Q: The target is a CoA-binding protein from the Bacteroidota/Chlorobiota group, or possibly one domain of it: MDLKSIFEKNKNIAVVGFSDKSYRDSFNIARYLKSKGFNVFGVNPRLKGMNIEGIQCYEKLEDIPEDIHIVNVFRNPECLVDLVNEVSKLKKKPNVIWTQLEVINPEAKKIAEERDFIYIENKCIFVEHRNISLN

The starting design is a 67-residue minibinder: DKELEKNIKELISAAEQIVEVLEKMERQEKEGASKSARAESRHELISLMIVFFIALDKIEELLKKMQ

Co-folded model of the target and the binder:
Amino acid sequence: MDLKSIFEKNKNIAVVGFSDKSYRDSFNIARYLKSKGFNVFGVNPRLKGMNIEGIQCYEKLEDIPEDIHIVNVFRNPECLVDLVNEVSKLKKKPNVIWTQLEVINPEAKKIAEERDFIYIENKCIFVEHRNISLN
Amino acid sequence: DKELEKNIKELISAAEQIVEVLEKMERQEKEGASKSARAESRHELISLMIVFFIALDKIEELLKKMQ
């Protein structure tokens, strides 16, 4: 599936590992996505209940009251198998699991693909979205 | 216009920091910095690029309102 179609069809994005620190790429990527018309939700237990620049934050993916289409992941690679299992248990499964740069776990990728998730690994969603918008 | 000035200042600040990070990345390449240190610099660069483009998009929006 091409990335243009993914962005056109999947507007609800959960940023797992969202940060309230303005120098972190998870913070700025969430702001970028929001500025481009996506509905963006932050997932970070330390930020539960906070709203940061219009981004509502939750402790867990399951706490988000909207259907999630893309799970964008800034977590340690060691957590990815558990994350894929957590995503698999959501009432409405997202279409896409998207890990950011350096977030690589071959076992998690294999499990996610076996469960029919679109699994995008080790790519910056900002870079990919902007490349499509420029064309 | 204070909002326009704010965003222009942010754009300039982001551009200056981007140059500093690029110079750091060049030094890291020459010195053989760790894979972790290089990855951190790439994340920093991406964050600054995002700040730059958000400011730029806001400036464009404000200029359109002046029409």
């Amino acid at each position: 599936m091409d990335l243009k179609s993914i962005f056109e069809k999947n507007k609800n994005i959960a940023v797992v590992g969202f940060s309230d620190k303005s120098y972190r790429d998870s913070f700025n990527i969430a702001r970028y996505l929001k500025s481009k018309g996506f509905n963006v939700f932050g997932v970070n237990p330390r930020l539960k209940g906070m709203n940061i620049e219009g981004i509502q934050c939750y402790e867990k993916l399951e706490d988000i009251p909207e259907d999630i289409h893309i799970v964008n992941v800034f977590r340690n690679p060691e957590c990815l198998v558990d994350l894929v299992n957590e995503v698999s248990k959501l009432k409405k499964k997202p279409n896409v699991i998207w890990t950011q740069l350096e977030v690589i776990n071959p076992e998690a990728k294999k499990i996610a693909e076996e469960r029919d998730f679109i699994y995008i690994e080790n790519k910056c969603i900002f870079v990919e979205h902007r490349n499509i918008s420029l064309n | 216009d204070k909002e326009l000035e704010k965003n222009i200042k942010e754009l300039i600040s982001a551009a200056e920091q981007i140059v500093e990070v690029l110079e750091k990345m060049e030094r890291q390449e020459k010195e053989g910095a760790s894979k972790s240190a290089r990855a951190e610099s790439r994340h920093e660069l991406i964050s600054l690029m995002i700040v730059f483009f958000i400011a730029l998009d806001k400036i464009e929006e404000l200029l359109k309102k002046m029409q």

Where does it sit on the target?

A: Its second helix lies against a mostly helical site, where target I29 and F126 offer hydrophobic surface among the polar D25, N28, R31, K36 and R130, with Y23 and E102 in loops. All structures and binding outcomes here are computational estimates, not measurements.

Q: The first trial makes two swaps in the binder, I50W and D57Q. How does it rank against its parent, the best design so far?

A: Below it in predicted binding. Binder I50 rests against target N28, I29 and F126, and binder D57 forms a salt bridge with target K36. The variant cannot be placed reliably, so tryptophan's bulk and the lost charge are only possible causes.

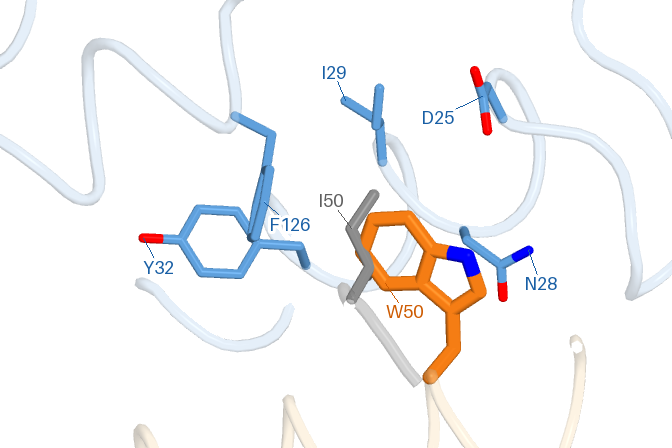
I50W, with the old side chain gray, the new one orange, and target D25, N28, I29, Y32 and F126 blue. The close-ups each come from a single predicted structure, whose polar contacts are dashed; the description keeps to bonds found in a majority of the models.

Q: Does Q17K with M49V gain affinity?

A: Yes, predicted affinity improves, and this becomes the parent. Position 17, on the binder's first helix, has no steady contact either way. V49 keeps methionine's contact with target F126, and binder S47 gains a hydrogen bond to target N28. Neither swap can be credited alone.

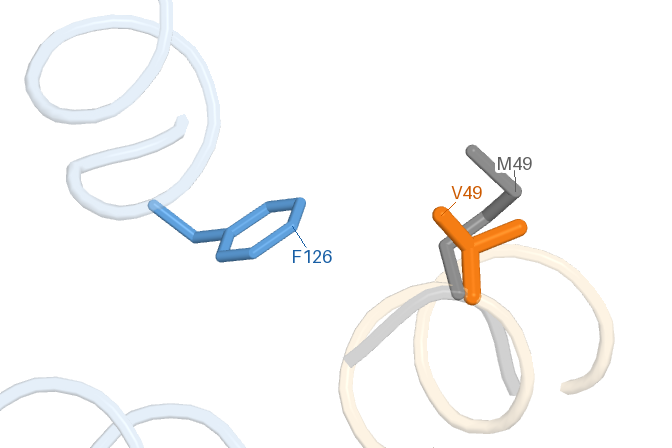
M49V beside target F126.

Q: Which binds more tightly, the parent or a variant with S47Q and V49E?

A: The parent is predicted to. Its S47 hydrogen-bonds to target N28 and the backbone of target Y23, while the variant has no dependable pose. Glutamine may be too long for those bonds, and glutamate may suit the ring of target F126 poorly.

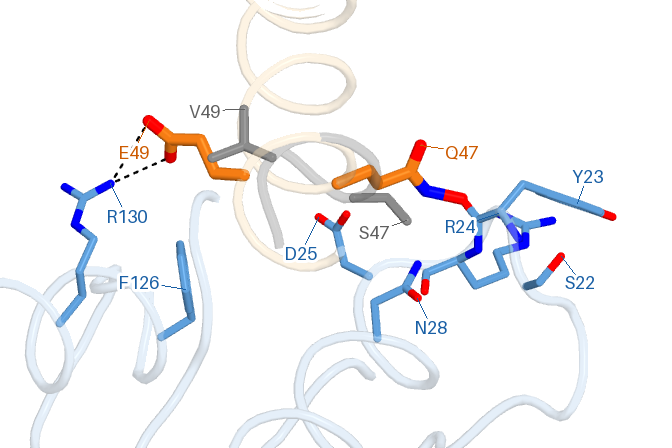
S47Q and V49E, with target residues including Y23, N28 and F126.

Q: Would I46A with F53Y disrupt binding?

A: Yes, modelled binding weakens. Binder I46 grazes target D25 and L101, and alanine grazes only D25. Y53 meets target F126 and R130 as phenylalanine does. Binder S47 gains a bond to the target R24 backbone, but binder V49 loses target F126, so thinner hydrophobic packing may be the cost.

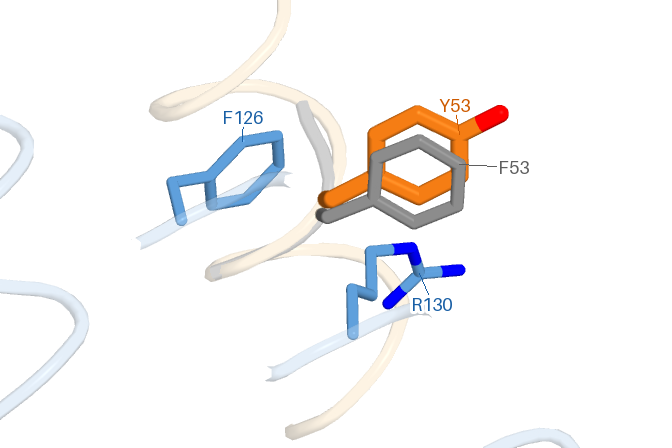
F53Y beside target F126 and R130.

Q: Where does H43S with V49T rank?

A: Below the parent in predicted binding. S43 keeps histidine's hydrogen bond to target D25 but loses the packing against it. T49 still touches target F126, though it brings a hydroxyl to a nonpolar contact. Either could matter.

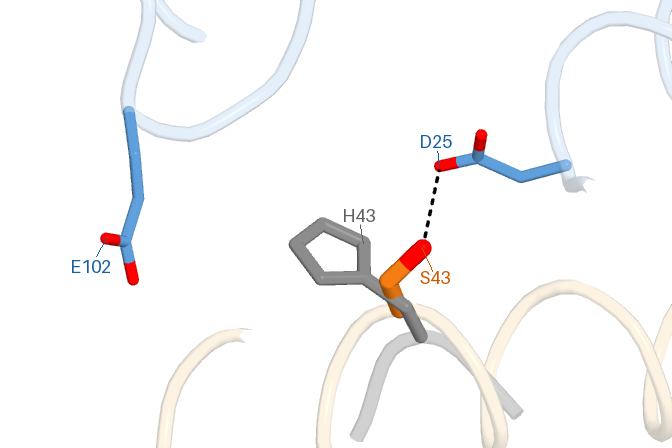
H43S with target D25 and E102.

Q: Is V49Y alone a gain in affinity?

A: No, it lowers predicted affinity. Valine sits against target F126, whereas tyrosine hardly reaches it, suggesting that the large ring cannot settle there.

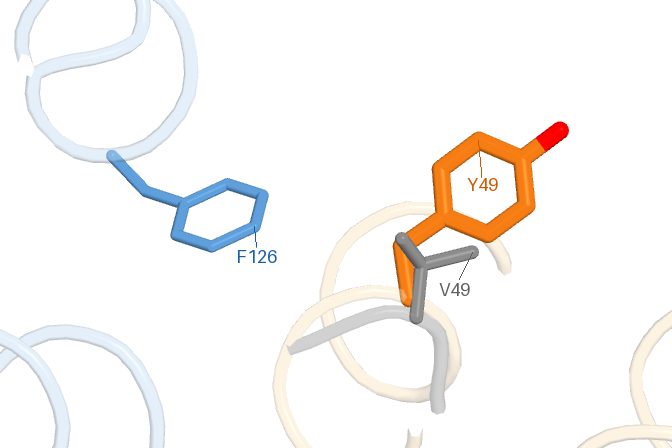
V49Y beside target F126.

Q: Compare F53E with the parent: which binds more tightly?

A: The parent, by prediction. Binder F53 lies against target F126 and R130. Glutamate forms a salt bridge with R130 but gives up F126, and binder D57 loses its own bridge to that arginine. The swap seems to trade one ion pair for another while sacrificing aromatic packing.

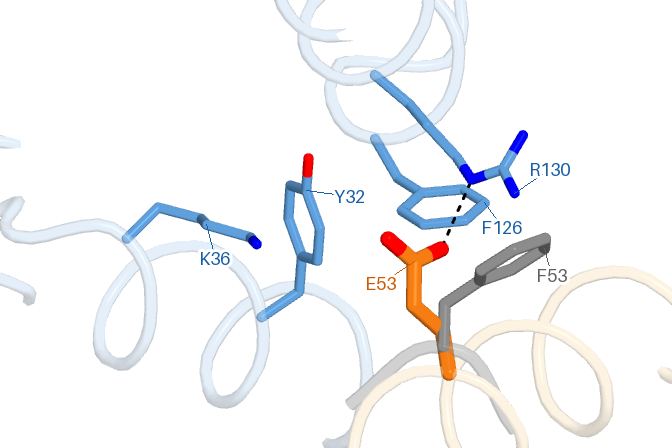
F53E with target Y32, K36, F126 and R130.

Q: Would H43F with I46S disrupt binding?

A: Yes, predicted binding falls sharply, and no trustworthy pose emerges. Phenylalanine cannot make the hydrogen bond from binder H43 to target D25, and serine removes a hydrophobic side chain near target L101. Their shares of the loss are unknown.

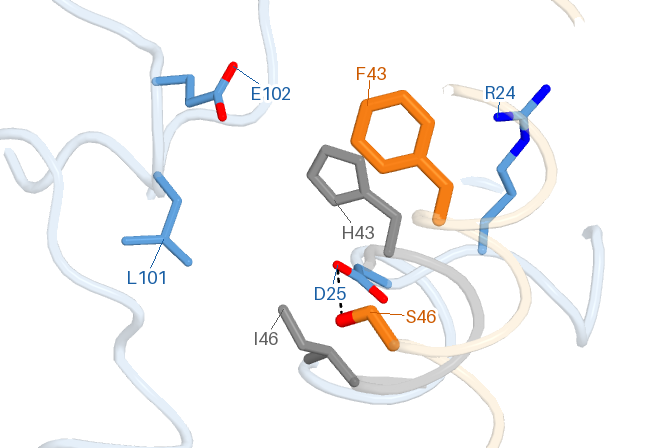
H43F and I46S with target R24, D25, L101 and E102.

Q: How should I50A be ranked?

A: Far above the parent in predicted binding, so it is carried forward. Alanine keeps target N28 and F126 but loses I29. Elsewhere, binder H43 gains a hydrogen bond to target E102, binder S47 gains one to the target R24 backbone, and binder V51 meets target N28. A smaller side chain probably lets the helix seat more closely, bringing its neighbours within reach.

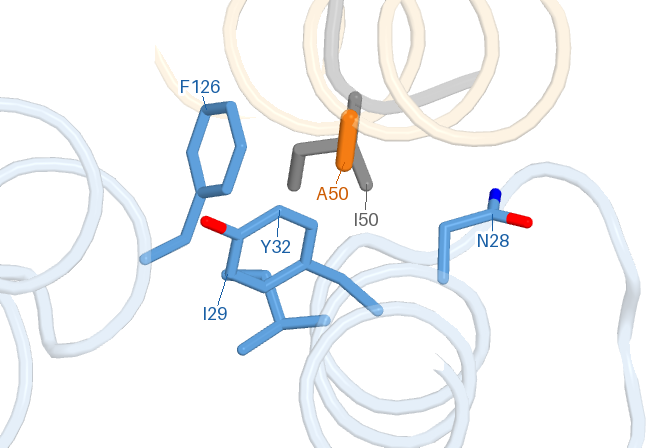
I50A with target N28, I29, Y32 and F126.

Q: Does I54V raise the affinity of this new parent?

A: No, predicted affinity drops greatly. Valine still touches target R31 and Y32, and binder F53 gains Y32, but binder D57 loses its salt bridge to target R130. Removing a single carbon may shift this end of the helix, though the contacts hardly explain so large a loss.

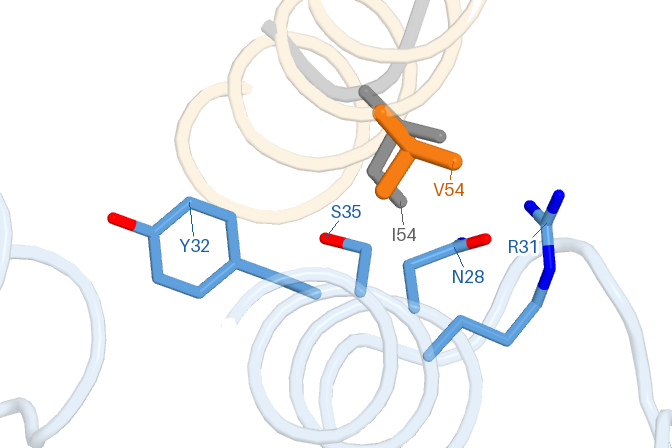
I54V with target N28, R31, Y32 and S35.

Q: Which binds more tightly, the parent or V51F with I54F?

A: The parent, by a wide predicted margin. F51 reaches target R31 as well as N28, while F54 keeps target R31 and trades Y32 for S35. Binder A50 and F53 gain target I29 and Y32 respectively, yet the bridge from binder D57 to target R130 again disappears. The rings may displace the helix despite adding contacts.

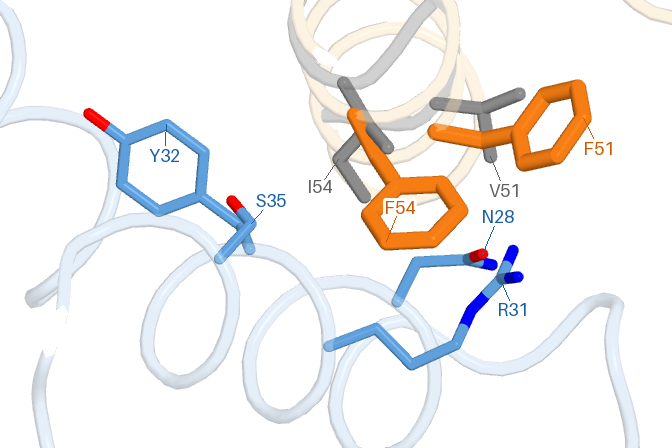
V51F and I54F with target N28, R31, Y32 and S35.

Q: Would A33S disturb binding?

A: No, predicted binding is about the same, and the parent stays. This binder loop position makes no lasting contact with the target as either residue.

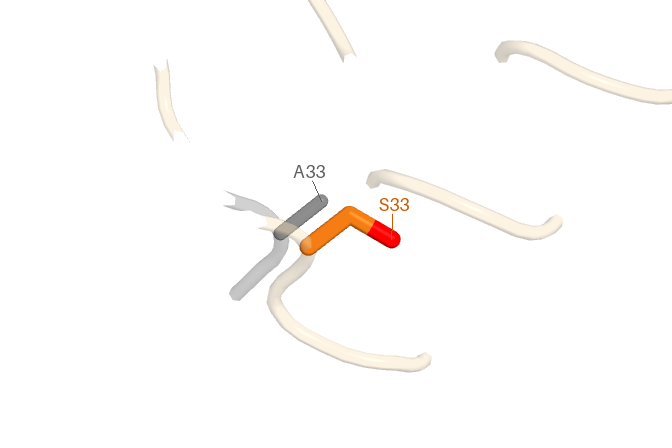
A33S, with no target residue close enough to be drawn.

Q: How does A50M with F53Y rank?

A: Far below the parent in predicted binding. M50 adds target D25 and I29, and Y53 adds a hydrogen bond to target R130. Binder S47 gains a bond to target D25, and binder I54 reaches target N28. However, S47 loses the backbone of target Y23 and R24, and binder H43 loses target E102. Methionine plausibly props the helix away, although tyrosine may contribute.

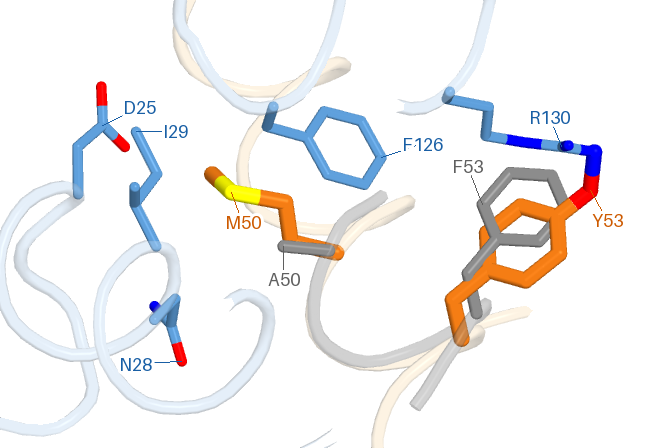
A50M and F53Y with target D25, N28, I29, F126 and R130.

Q: Is V49S a gain in affinity?

A: No, predicted affinity is essentially unchanged, so valine stays. Serine also touches target F126, suggesting that this position need not be strictly hydrophobic.

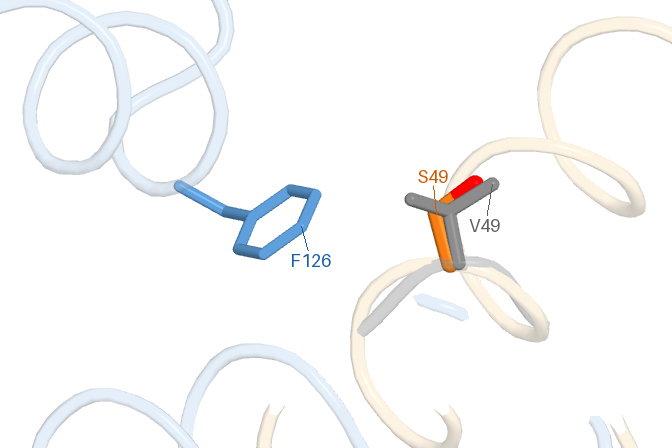
V49S beside target F126.

Q: Which binds more tightly, the binder with S36K or the parent?

A: Neither; they are predicted to be equivalent, and the swap is not kept. Binder position 36 is on the second helix, but neither side chain steadily engages the target.

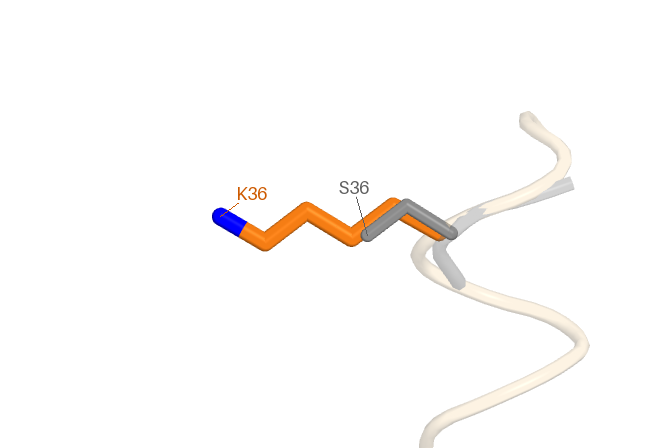
S36K, with no target residue near enough to be shown.

Q: Would I46L with V49M disrupt binding?

A: No, it enhances predicted binding and becomes the parent. Binder I46 only brushes target I29, L101, C124 and F126, whereas leucine settles against C124. M49, the starting residue restored, keeps target F126, and binder A50 gains target I29. Leucine's different branching may fit better, but the two swaps are not separated.

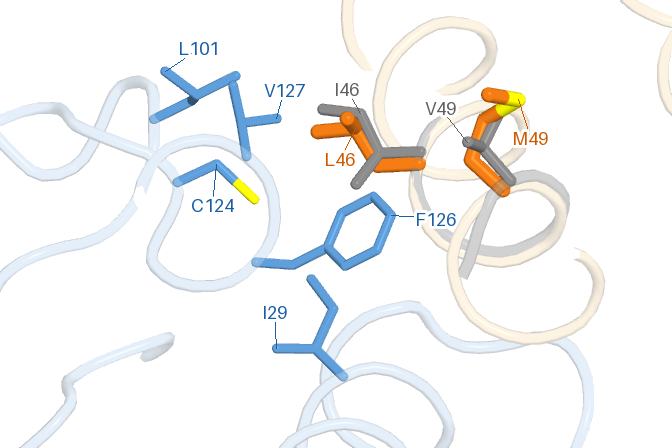
I46L and V49M with target I29, L101, C124, F126 and V127.

Q: Where does D57E rank against that parent?

A: Below it in predicted binding. Aspartate bridges both target K36 and R130. Glutamate keeps K36 and hydrogen-bonds to target S35, and binder F53 gains target Y32, but the R130 bridge goes. The shorter acid seems better placed to serve both positive charges.

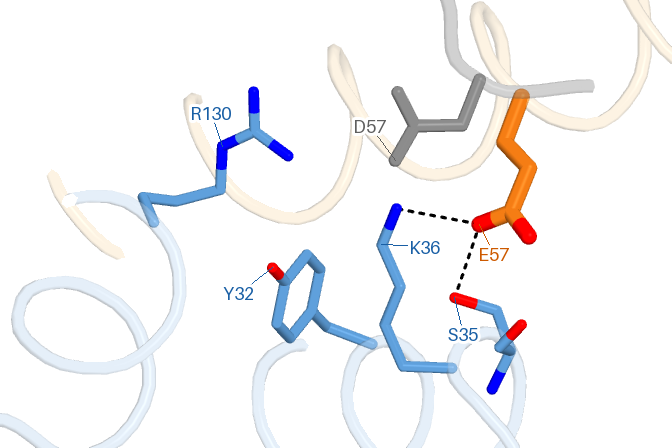
D57E with target Y32, S35, K36 and R130.

Q: Does S47Q with F53M improve affinity?

A: No, predicted affinity is much lower, with no reliable placement. Binder S47 nestles against target D25 and bonds to target N28 and the Y23 and R24 backbone, a niche that glutamine may overfill. Methionine also removes the ring facing target F126 and R130, so either swap could be responsible.

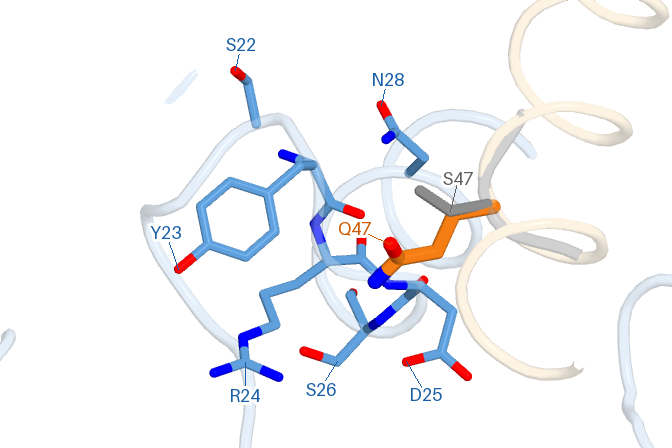
S47Q laid onto the parent's pose, with target S22, Y23, R24, D25, S26 and N28.

Q: Which design is best overall?

A: The one carrying Q17K, I46L and I50A. It has a confidently modelled interface and is predicted to bind far better than the start: DKELEKNIKELISAAEKIVEVLEKMERQEKEGASKSARAESRHELLSLMAVFFIALDKIEELLKKMQ

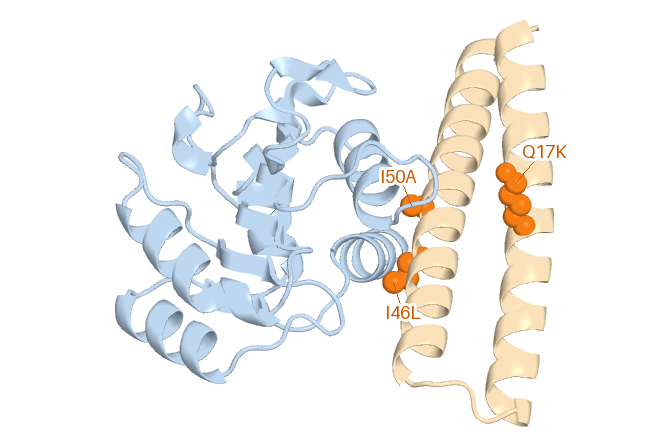
The final complex, with the target pale blue, the binder pale orange, and side chains that differ from the start as orange spheres.

Q: What does this target want from a binder?

A: The predictions favor one closely seated helix with a small residue, alanine, at position 50, facing target N28, I29 and F126. At one end, binder R42 pairs with target E102, binder H43 bonds to target D25 and E102, and the short hydroxyl of binder S47 reaches target N28 and the loop backbone. At the other, binder D57 bridges target K36 and R130.

Between them, the favored side chains are hydrophobic: L46 against target C124, V51 against target N28, F53 against target F126 and R130, and I54 against target R31 and Y32. Binder position 49 is more forgiving, accepting methionine, valine or serine, though tyrosine fares worse.

The predictions argue against bulk at binder position 50, shortening I54, lengthening D57 or putting an acid at 53. Glutamine at 47, tyrosine at 53, replacing H43, and rings at 51 and 54 also look unfavorable, though only paired swaps support this. Added contacts do not appear to repay the loss of the bonds at either end of the interface.